Interviewer: What chemical problem does this site pose?

Designer: The target, a lipocalin-like domain-containing protein from Flavobacterium, mixes greasy side chains with charged groups and exposed backbone. A binder must cover the former without stranding the latter away from water or hydrogen-bond partners. All structures and outcomes here are computed, not measured.

Interviewer: The target sequence is: MKKLYLLLLPLLILSCTGVSEGDIKKINGYWEIETAVMPDGSEKEYKVNPTIDYFELKGRQGFRKKVMPQMDGTYLTGDNYEKISISTAEGKTYLNYTTDYAKWKEEIVELNDEELVLKNTYGMEYHYKKPVPFSVKK

The starting nanobody, numbered sequentially rather than by an antibody scheme, is: QLQLVESGGGLVQAGGSLRLSCTASGSVYQMGWFRQGPGKEREFVAYIRVDSGFTYYADSVKGRFTISRDNAKNTLYLQMNSLKSEDTAVYYCAAIPSFYSRYLVWGKGTRVTVSS

Predicted starting complex, target first:
């Protein structure tokens, strides 16, 4: 006599947690590592860095270089670089790296004007900030 | 503690030359010169990388100034030619102590006055 209507909630909830296409360009420029977060939640703080990272993307392809801050406020580059490309899989956004010797990837966990967070395949998170220039004040 | 000692400043007429020296008391990765003119902010002049000898100059001094280093004496030089009144400043030696340093060590400065 009485029918129980089971409300079957549609399970089409795919959380899009990746970085949007419009936000990818914010990776361009200079980033300095601040903290590494281990898979167990422990942290390593980076207080003094000899080099920082420079990213240049045109569309979804480009490169990353290590650069050295100079006393004039510019950055010296070497010849070494990693080719980079962007991919999306399973709602996540990835940086794909290629050198002559290796290929690897990192998930872009966070990217805005002030913060970049990259996660490797071992679960290490690398937190970057915009670099602080040398102080020239006495 | 790394210390930098400048010398060679003085009074010189426009078009003349001076050579500044800076001796470091310990290891350095980069050395360079900054200057501060009357009523101006301190500005970059030139640097040299100790490991490679790579040099770089501010546009305002390029072609007139030459930075060099005597590694055996741990001494930095600035040869200043074709001096102009706008080169009048206190010249400061600066160094980056090591590859891993993100700070400058400063000398006390040496005065250069270019008279017209």
């Amino acid at each position: 006599m009485k029918k129980l209507y089971l409300l079957l909630l549609p399970l089409l909830i795919l959380s899009c947690t990746g970085v949007s296409e419009g936000d990818i360009k914010k990776i361009n420029g200079y980033w300095e590592i601040e903290t590494a977060v281990m898979p167990d939640g422990s942290e390593k703080e980076y207080k003094v860095n000899p080099t920082i990272d420079y990213f240049e993307l045109k569309g979804r392809q480009g490169f990353r270089k290590k650069v050295m801050p100079q006393m004039d406020g510019t950055y010296l580059t070497g010849d070494n670089y990693e080719k980079i490309s962007i991919s999306t899989a399973e709602g996540k956004t990835y940086l794909n790296y290629t050198t002559d010797y290796a290929k690897w990837k990192e998930e872009i966990v966070e990217l805005n004007d002030e913060e970049l967070v990259l996660k490797n395949t071992y679960g290490m998170e690398y937190h970057y900030k915009k670099p602080v220039p040398f102080s020239v004040k006495k | 503690q790394l210390q930098l000692v400048e010398s060679g400043g003085g009074l010189v007429q426009a078009g003349g030359s001076l050579r500044l020296s800076c001796t470091a008391s310990g290891s350095v990765y980069q050395m360079g010169w900054f200057r501060q003119g009357p009523g101006k902010e301190r500005e970059f002049v030139a640097y040299i990388r100790v490991d490679s000898g790579f040099t770089y100059y501010a546009d305002s001094v390029k072609g007139r100034f030459t930075i060099s280093r005597d590694n055996a004496k741990n001494t930095l030089y600035l040869q200043m030619n074709s001096l102009k009144s706008e080169d009048t400043a206190v010249y400061y030696c600066a160094a980056i102590p090591s590859f891993y340093s993100r700070y400058l060590v400063w000398g006390k400065g040496t005065r250069v006055t270019v008279s017209s």

Does it attach better after R102A/Y103K, in its CDR3 loop?

Designer: It is predicted to attach far better, and this becomes the working design. The start has no reliable docking position. Now A102 nestles against target P50, T51 and I52, its backbone hydrogen-bonding to P50 and K137, while K103 bonds to the backbone of target K47. A small side chain may let the loop approach closely, though this step cannot separate the two edits.

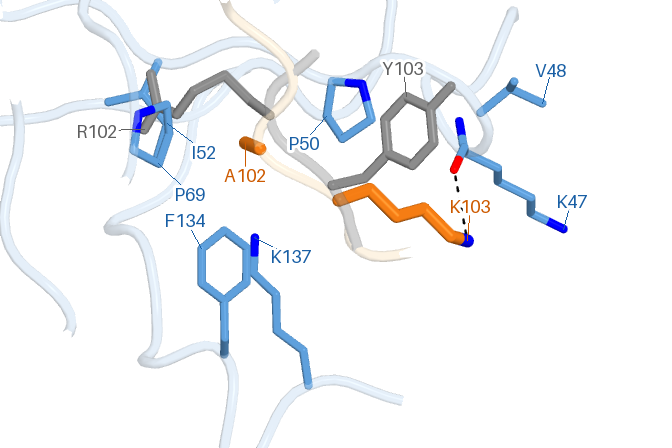
R102A/Y103K near target K47, P50 and I52, with the old binder overlaid on the new pose, old side chains gray, new ones orange and target residues blue. Only one of the repeated predictions is pictured each time, with dashes for its possible hydrogen bonds; a bond that most other predictions lack is treated as absent in the text.

Interviewer: Does S101T/A102R make a stronger or weaker binder?

Designer: A far weaker one, by prediction. R102 forms a salt bridge with target E32, but the backbone bond to target P50 disappears and the binder shifts, taking its F34 off target F134 and S135. T101, like the serine, only grazes the surface.

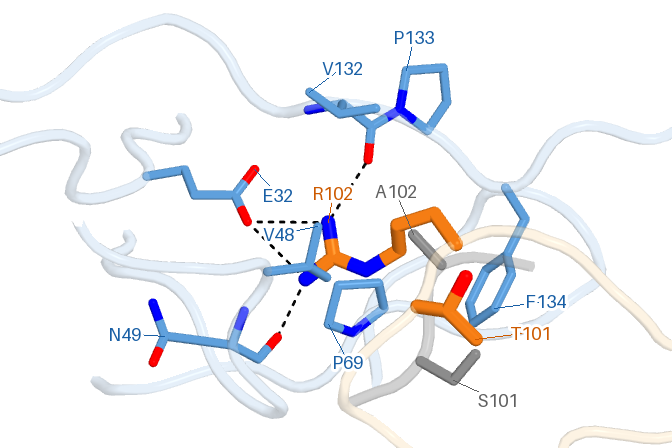
S101T/A102R near target E32, V48 and F134, in the new pose.

Interviewer: How does R49Y/L104Y compare?

Designer: It is expected to underperform badly, with no credible placement. R49, at the start of CDR2, hydrogen-bonds to target Q70, and L104 rests on target M71 and F134. Rigid tyrosines may not reproduce those fits.

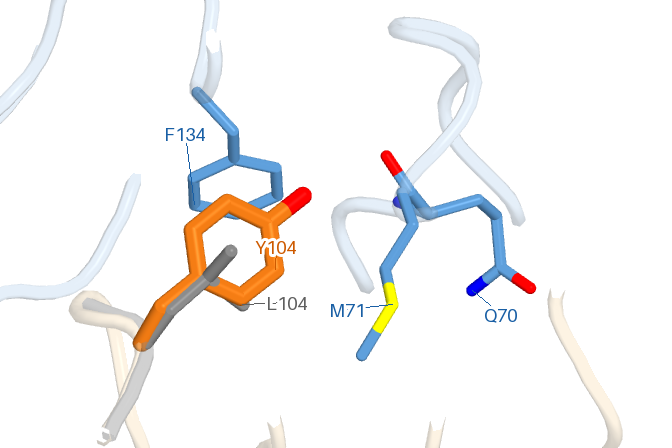
L104Y overlaid on the earlier pose, near target Q70, M71 and F134.

Interviewer: Does F99P keep, gain or lose binding?

Designer: It is predicted to gain, and is carried forward. Proline leans on target M68 just as phenylalanine does. Elsewhere, binder Q30 moves its hydrogen bond from target Q70 to the P69 backbone, and binder K103 loses its bond to target K47. Proline may stiffen CDR3 usefully, but the contacts give no clear explanation.

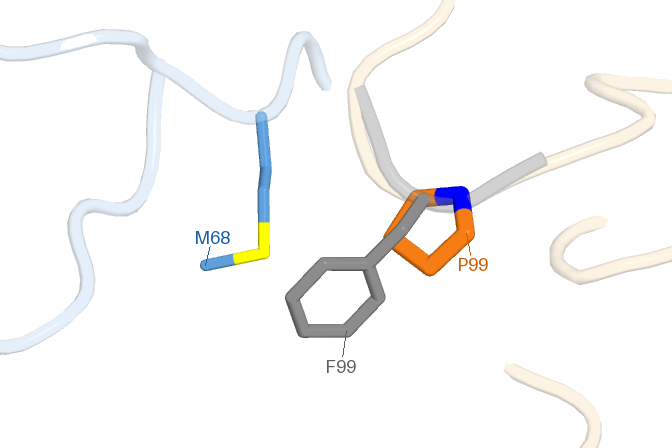
F99P beside target M68.

Interviewer: Does G32Q/R49N favor or disfavor binding?

Designer: It strongly disfavors it in the model, leaving no dependable complex. G32, just after CDR1, skims target M71, so glutamine may crowd it. Asparagine may also be too short to replace arginine's bond to target Q70.

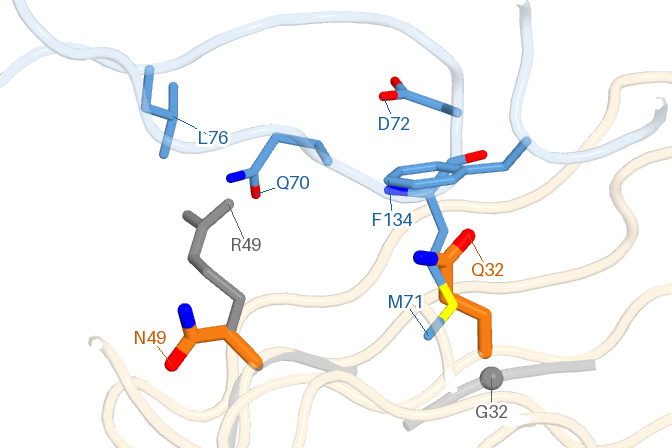
G32Q/R49N overlaid on the earlier pose, near target Q70, M71 and L76.

Interviewer: Does the binder attach better after Y100D?

Designer: It is predicted to attach far less well, with no settled orientation. Y100 lies across target K66, V67 and M68. Aspartate probably gives up that broad surface and adds a charge that is costly to bury, even near a lysine.

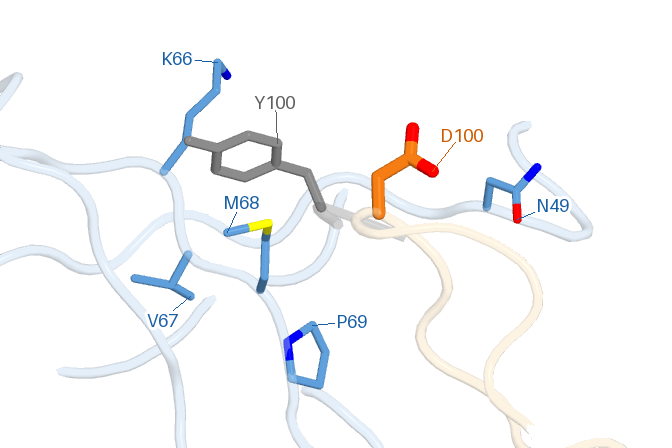
Y100D near target K66, V67 and M68.

Interviewer: Is A102R alone stronger or weaker?

Designer: Far weaker, as modelled. Arginine again pairs with target E32, while the bonds to target P50 and K137 vanish and the binder shifts. This step isolates position 102: the salt bridge apparently cannot repay the loss of alanine's close fit.

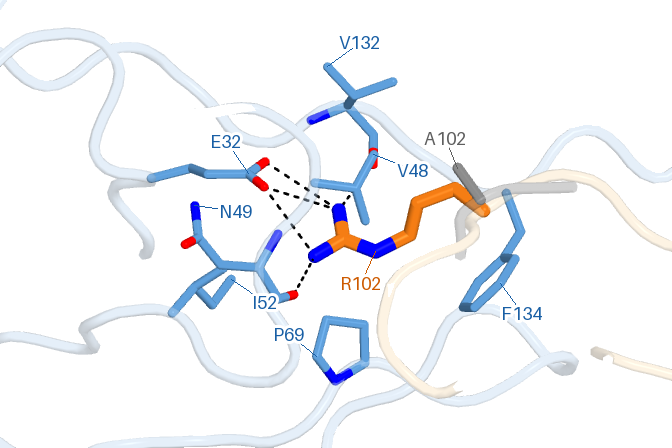
A102R near target E32, N49 and F134, in the new pose.

Interviewer: How does K103Y compare?

Designer: It is expected to roughly match the working design, so lysine stays. Tyrosine keeps the contact with target P50 and adds V48, while binder Y47 stops packing against target Q70. This tolerance suggests that alanine supplies most of the first step's gain.

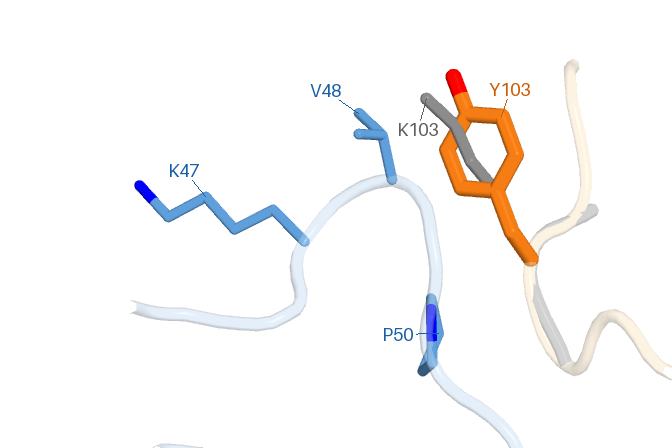
K103Y near target K47, V48 and P50.

Interviewer: What happens to binding with I96W/Y100W?

Designer: A large loss is predicted, with no reliable docking. I96 touches target M71 and F134, and Y100 covers target K66 through M68. Tryptophan's double ring may be too bulky in either place.

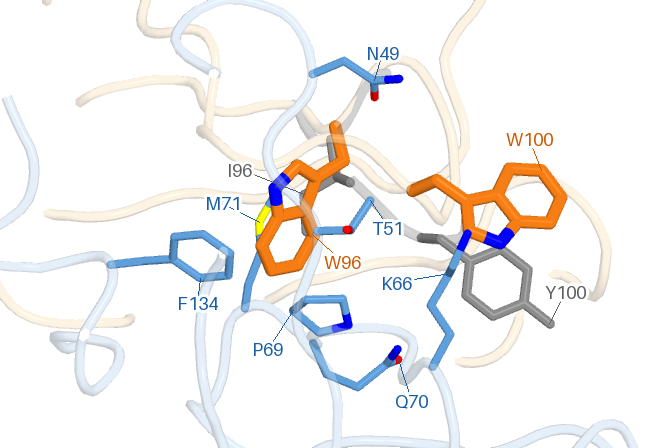
I96W/Y100W overlaid on the earlier pose, near target K66, M71 and F134.

Interviewer: Which way does A102R/L104F push binding?

Designer: It heavily disfavors predicted binding. F104 reaches beyond target F134 to M71, S135 and V136, but R102 again trades the target P50 bond for E32 in a shifted complex. The extra aromatic contact does not rescue the arginine variant, and its own effect remains unknown.

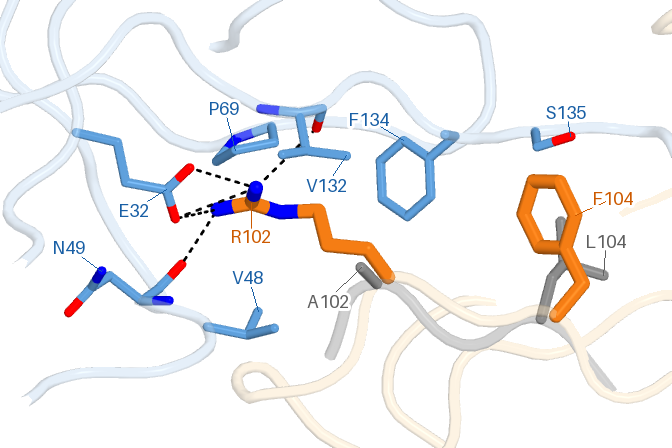
A102R/L104F near target E32, F134 and S135, in the new pose.

Interviewer: Does the binder attach better after I96G/S101V?

Designer: Yes, it is predicted to attach better, and both edits join the working design. Glycine surrenders isoleucine's packing against target M71 and F134, while valine settles against target N49, where serine makes little contact with anything. Binder Y29 gains a hydrogen bond to target Q70, and binder Q30 and R49 now lean on target M71 and L76, respectively. Either the added packing or the freed space could be responsible.

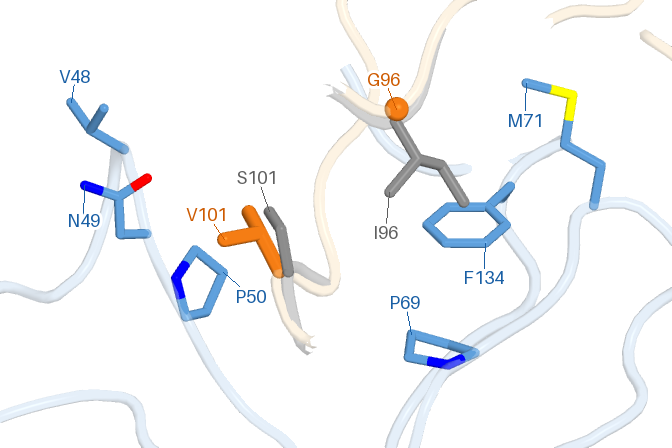
I96G/S101V near target N49, M71 and F134.

Interviewer: Is V101L/L104Y stronger or weaker?

Designer: Far weaker in the prediction, without a convincing placement. Leucine may overfill valine's spot against target N49, and tyrosine brings bulk and a hydroxyl toward greasy target M71 and F134. Both variants containing L104Y fare poorly, though neither isolates it.

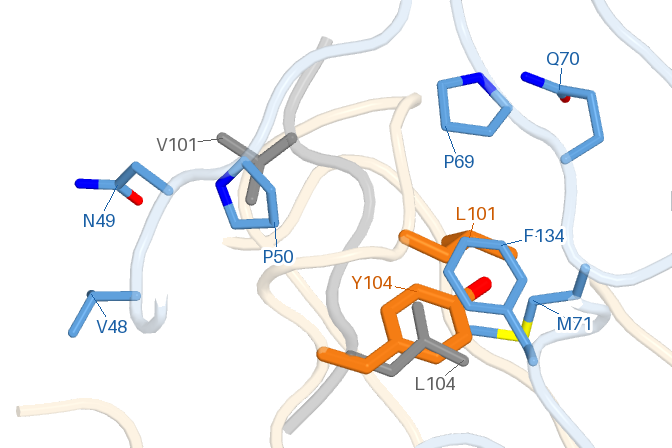
V101L/L104Y overlaid on the earlier pose, near target N49, M71 and F134.

Interviewer: How does A95S/K103P compare?

Designer: It is expected to underperform greatly, and its docking becomes uncertain. A95 only brushes target M71, whereas K103 lies against target V48 and P50. Proline might distort the backbone beside binder A102, although the polar serine could also contribute.

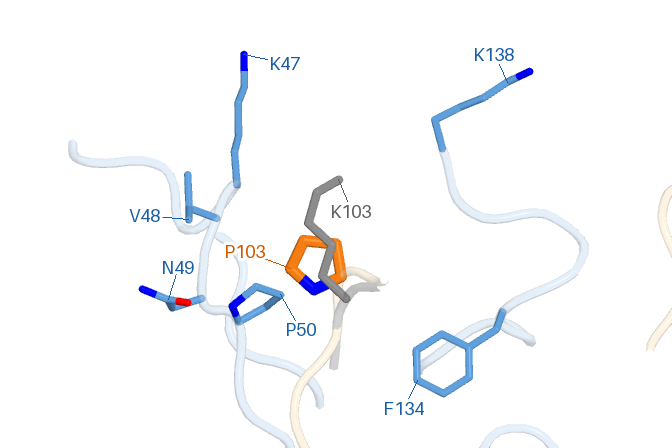
K103P overlaid on the earlier pose, near target V48 and P50.

Interviewer: Does G32M keep, gain or lose binding?

Designer: It is predicted to lose a great deal, with no trustworthy complex. Glycine hardly contacts target M71, but having no side chain probably leaves room for that residue. A methionine on the binder may take up the space.

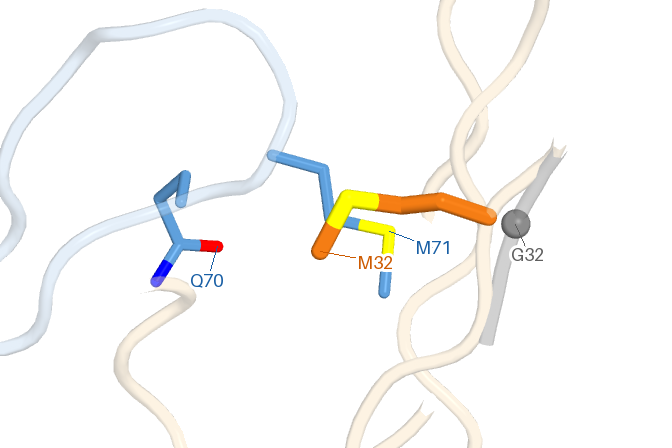
G32M overlaid on the earlier pose, near target Q70 and M71.

Interviewer: Does Q30W/L104I favor or disfavor binding?

Designer: It sharply disfavors modelled binding, and no clear arrangement emerges. Q30, in CDR1, hydrogen-bonds to the backbone of target P69 and M71, which tryptophan is unlikely to mimic. Isoleucine's different branching could also disturb the fit against target M71 and F134.

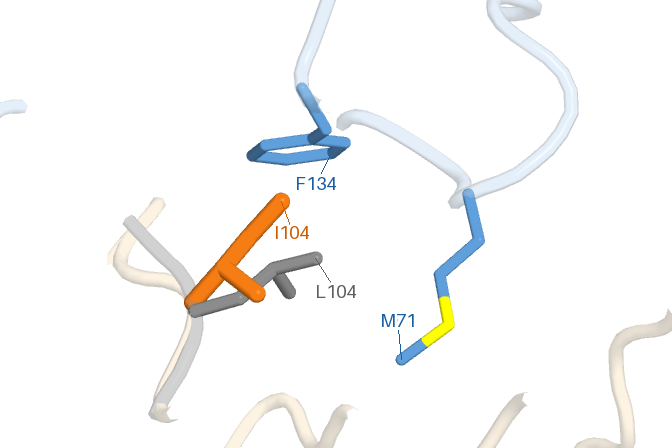
L104I overlaid on the earlier pose, near target M71 and F134.

Interviewer: Does the binder attach better after Y100F/A102L?

Designer: No, it is predicted to attach far less well. F100 keeps tyrosine's packing partners. L102 retains the backbone bond to target P50 and touches more residues, including target E32 and F134, but its bond to target K137 goes, and binder K103 leaves target P50. Crowding is plausible, though the missing tyrosine hydroxyl may matter too.

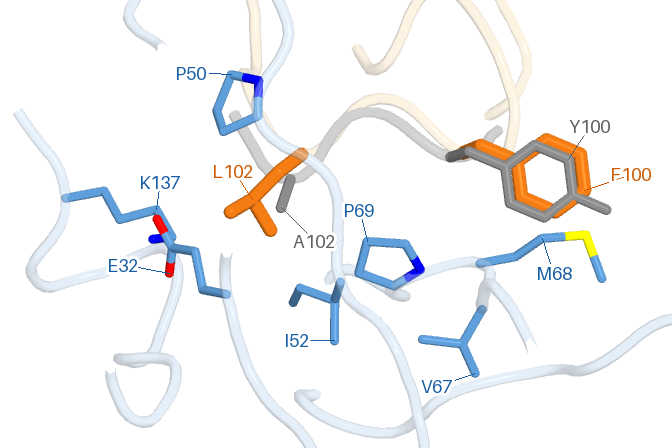
Y100F/A102L near target P50, M68 and K137.

Interviewer: How does M31Y/K103L compare?

Designer: It is expected to underperform by a wide margin, with no reliable placement. M31 scarcely meets target M71, so tyrosine might instead upset the binder's own packing. Leucine removes a charge beside target V48 and P50, but uncharged tyrosine is tolerated there in an earlier step. The contacts leave the cause open.

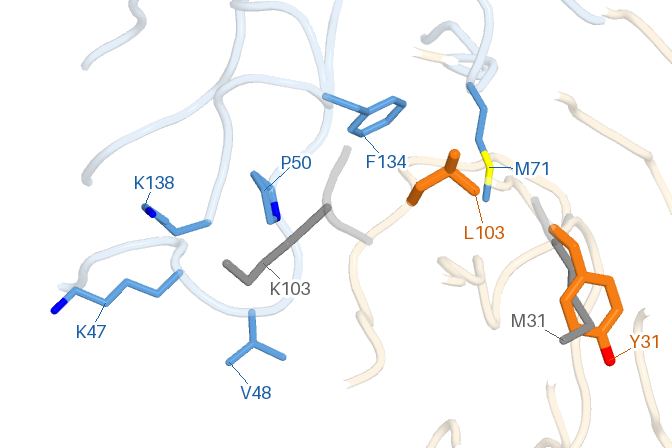
M31Y/K103L overlaid on the earlier pose, near target V48, P50 and M71.

Interviewer: Which design ranks best overall?

Designer: The one carrying I96G/F99P/S101V/R102A/Y103K, predicted to bind far better than the start, with a confidently modelled interface: QLQLVESGGGLVQAGGSLRLSCTASGSVYQMGWFRQGPGKEREFVAYIRVDSGFTYYADSVKGRFTISRDNAKNTLYLQMNSLKSEDTAVYYCAAGPSPYVAKLVWGKGTRVTVSS

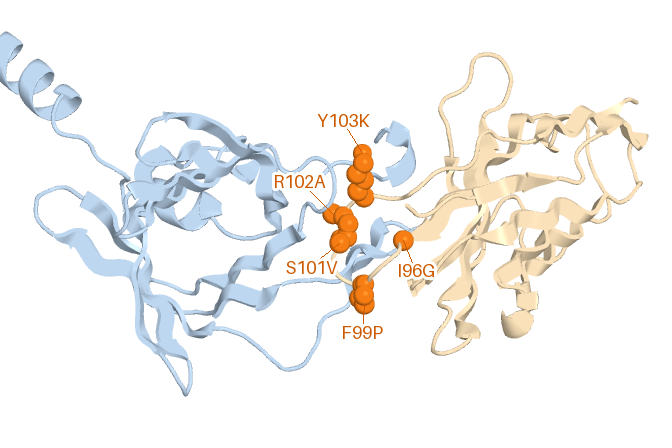
The final complex, with the target pale blue, the binder pale orange and side chains that differ from the start as orange spheres.

Interviewer: What does this target want from a binder?

Designer: The predictions favor surrounding target M71 with binder F34, F44, Y47 and L104, with F34 and L104 also covering target F134. Binder Y29, Y47 and R49 supply hydrogen bonds to target Q70, and binder Q30 to the neighboring backbone. In CDR3, they favor tyrosine at 100 and a small alanine at 102, whose backbone meets target P50 and K137. Proline suits 99, glycine at 96 and valine at 101 help as a pair, and 103 accepts lysine or tyrosine.

They argue against arginine at 102, aspartate at 100 and methionine in place of binder G32. Rings at 104 and proline at 103 are suspect too, though they appear only alongside other edits.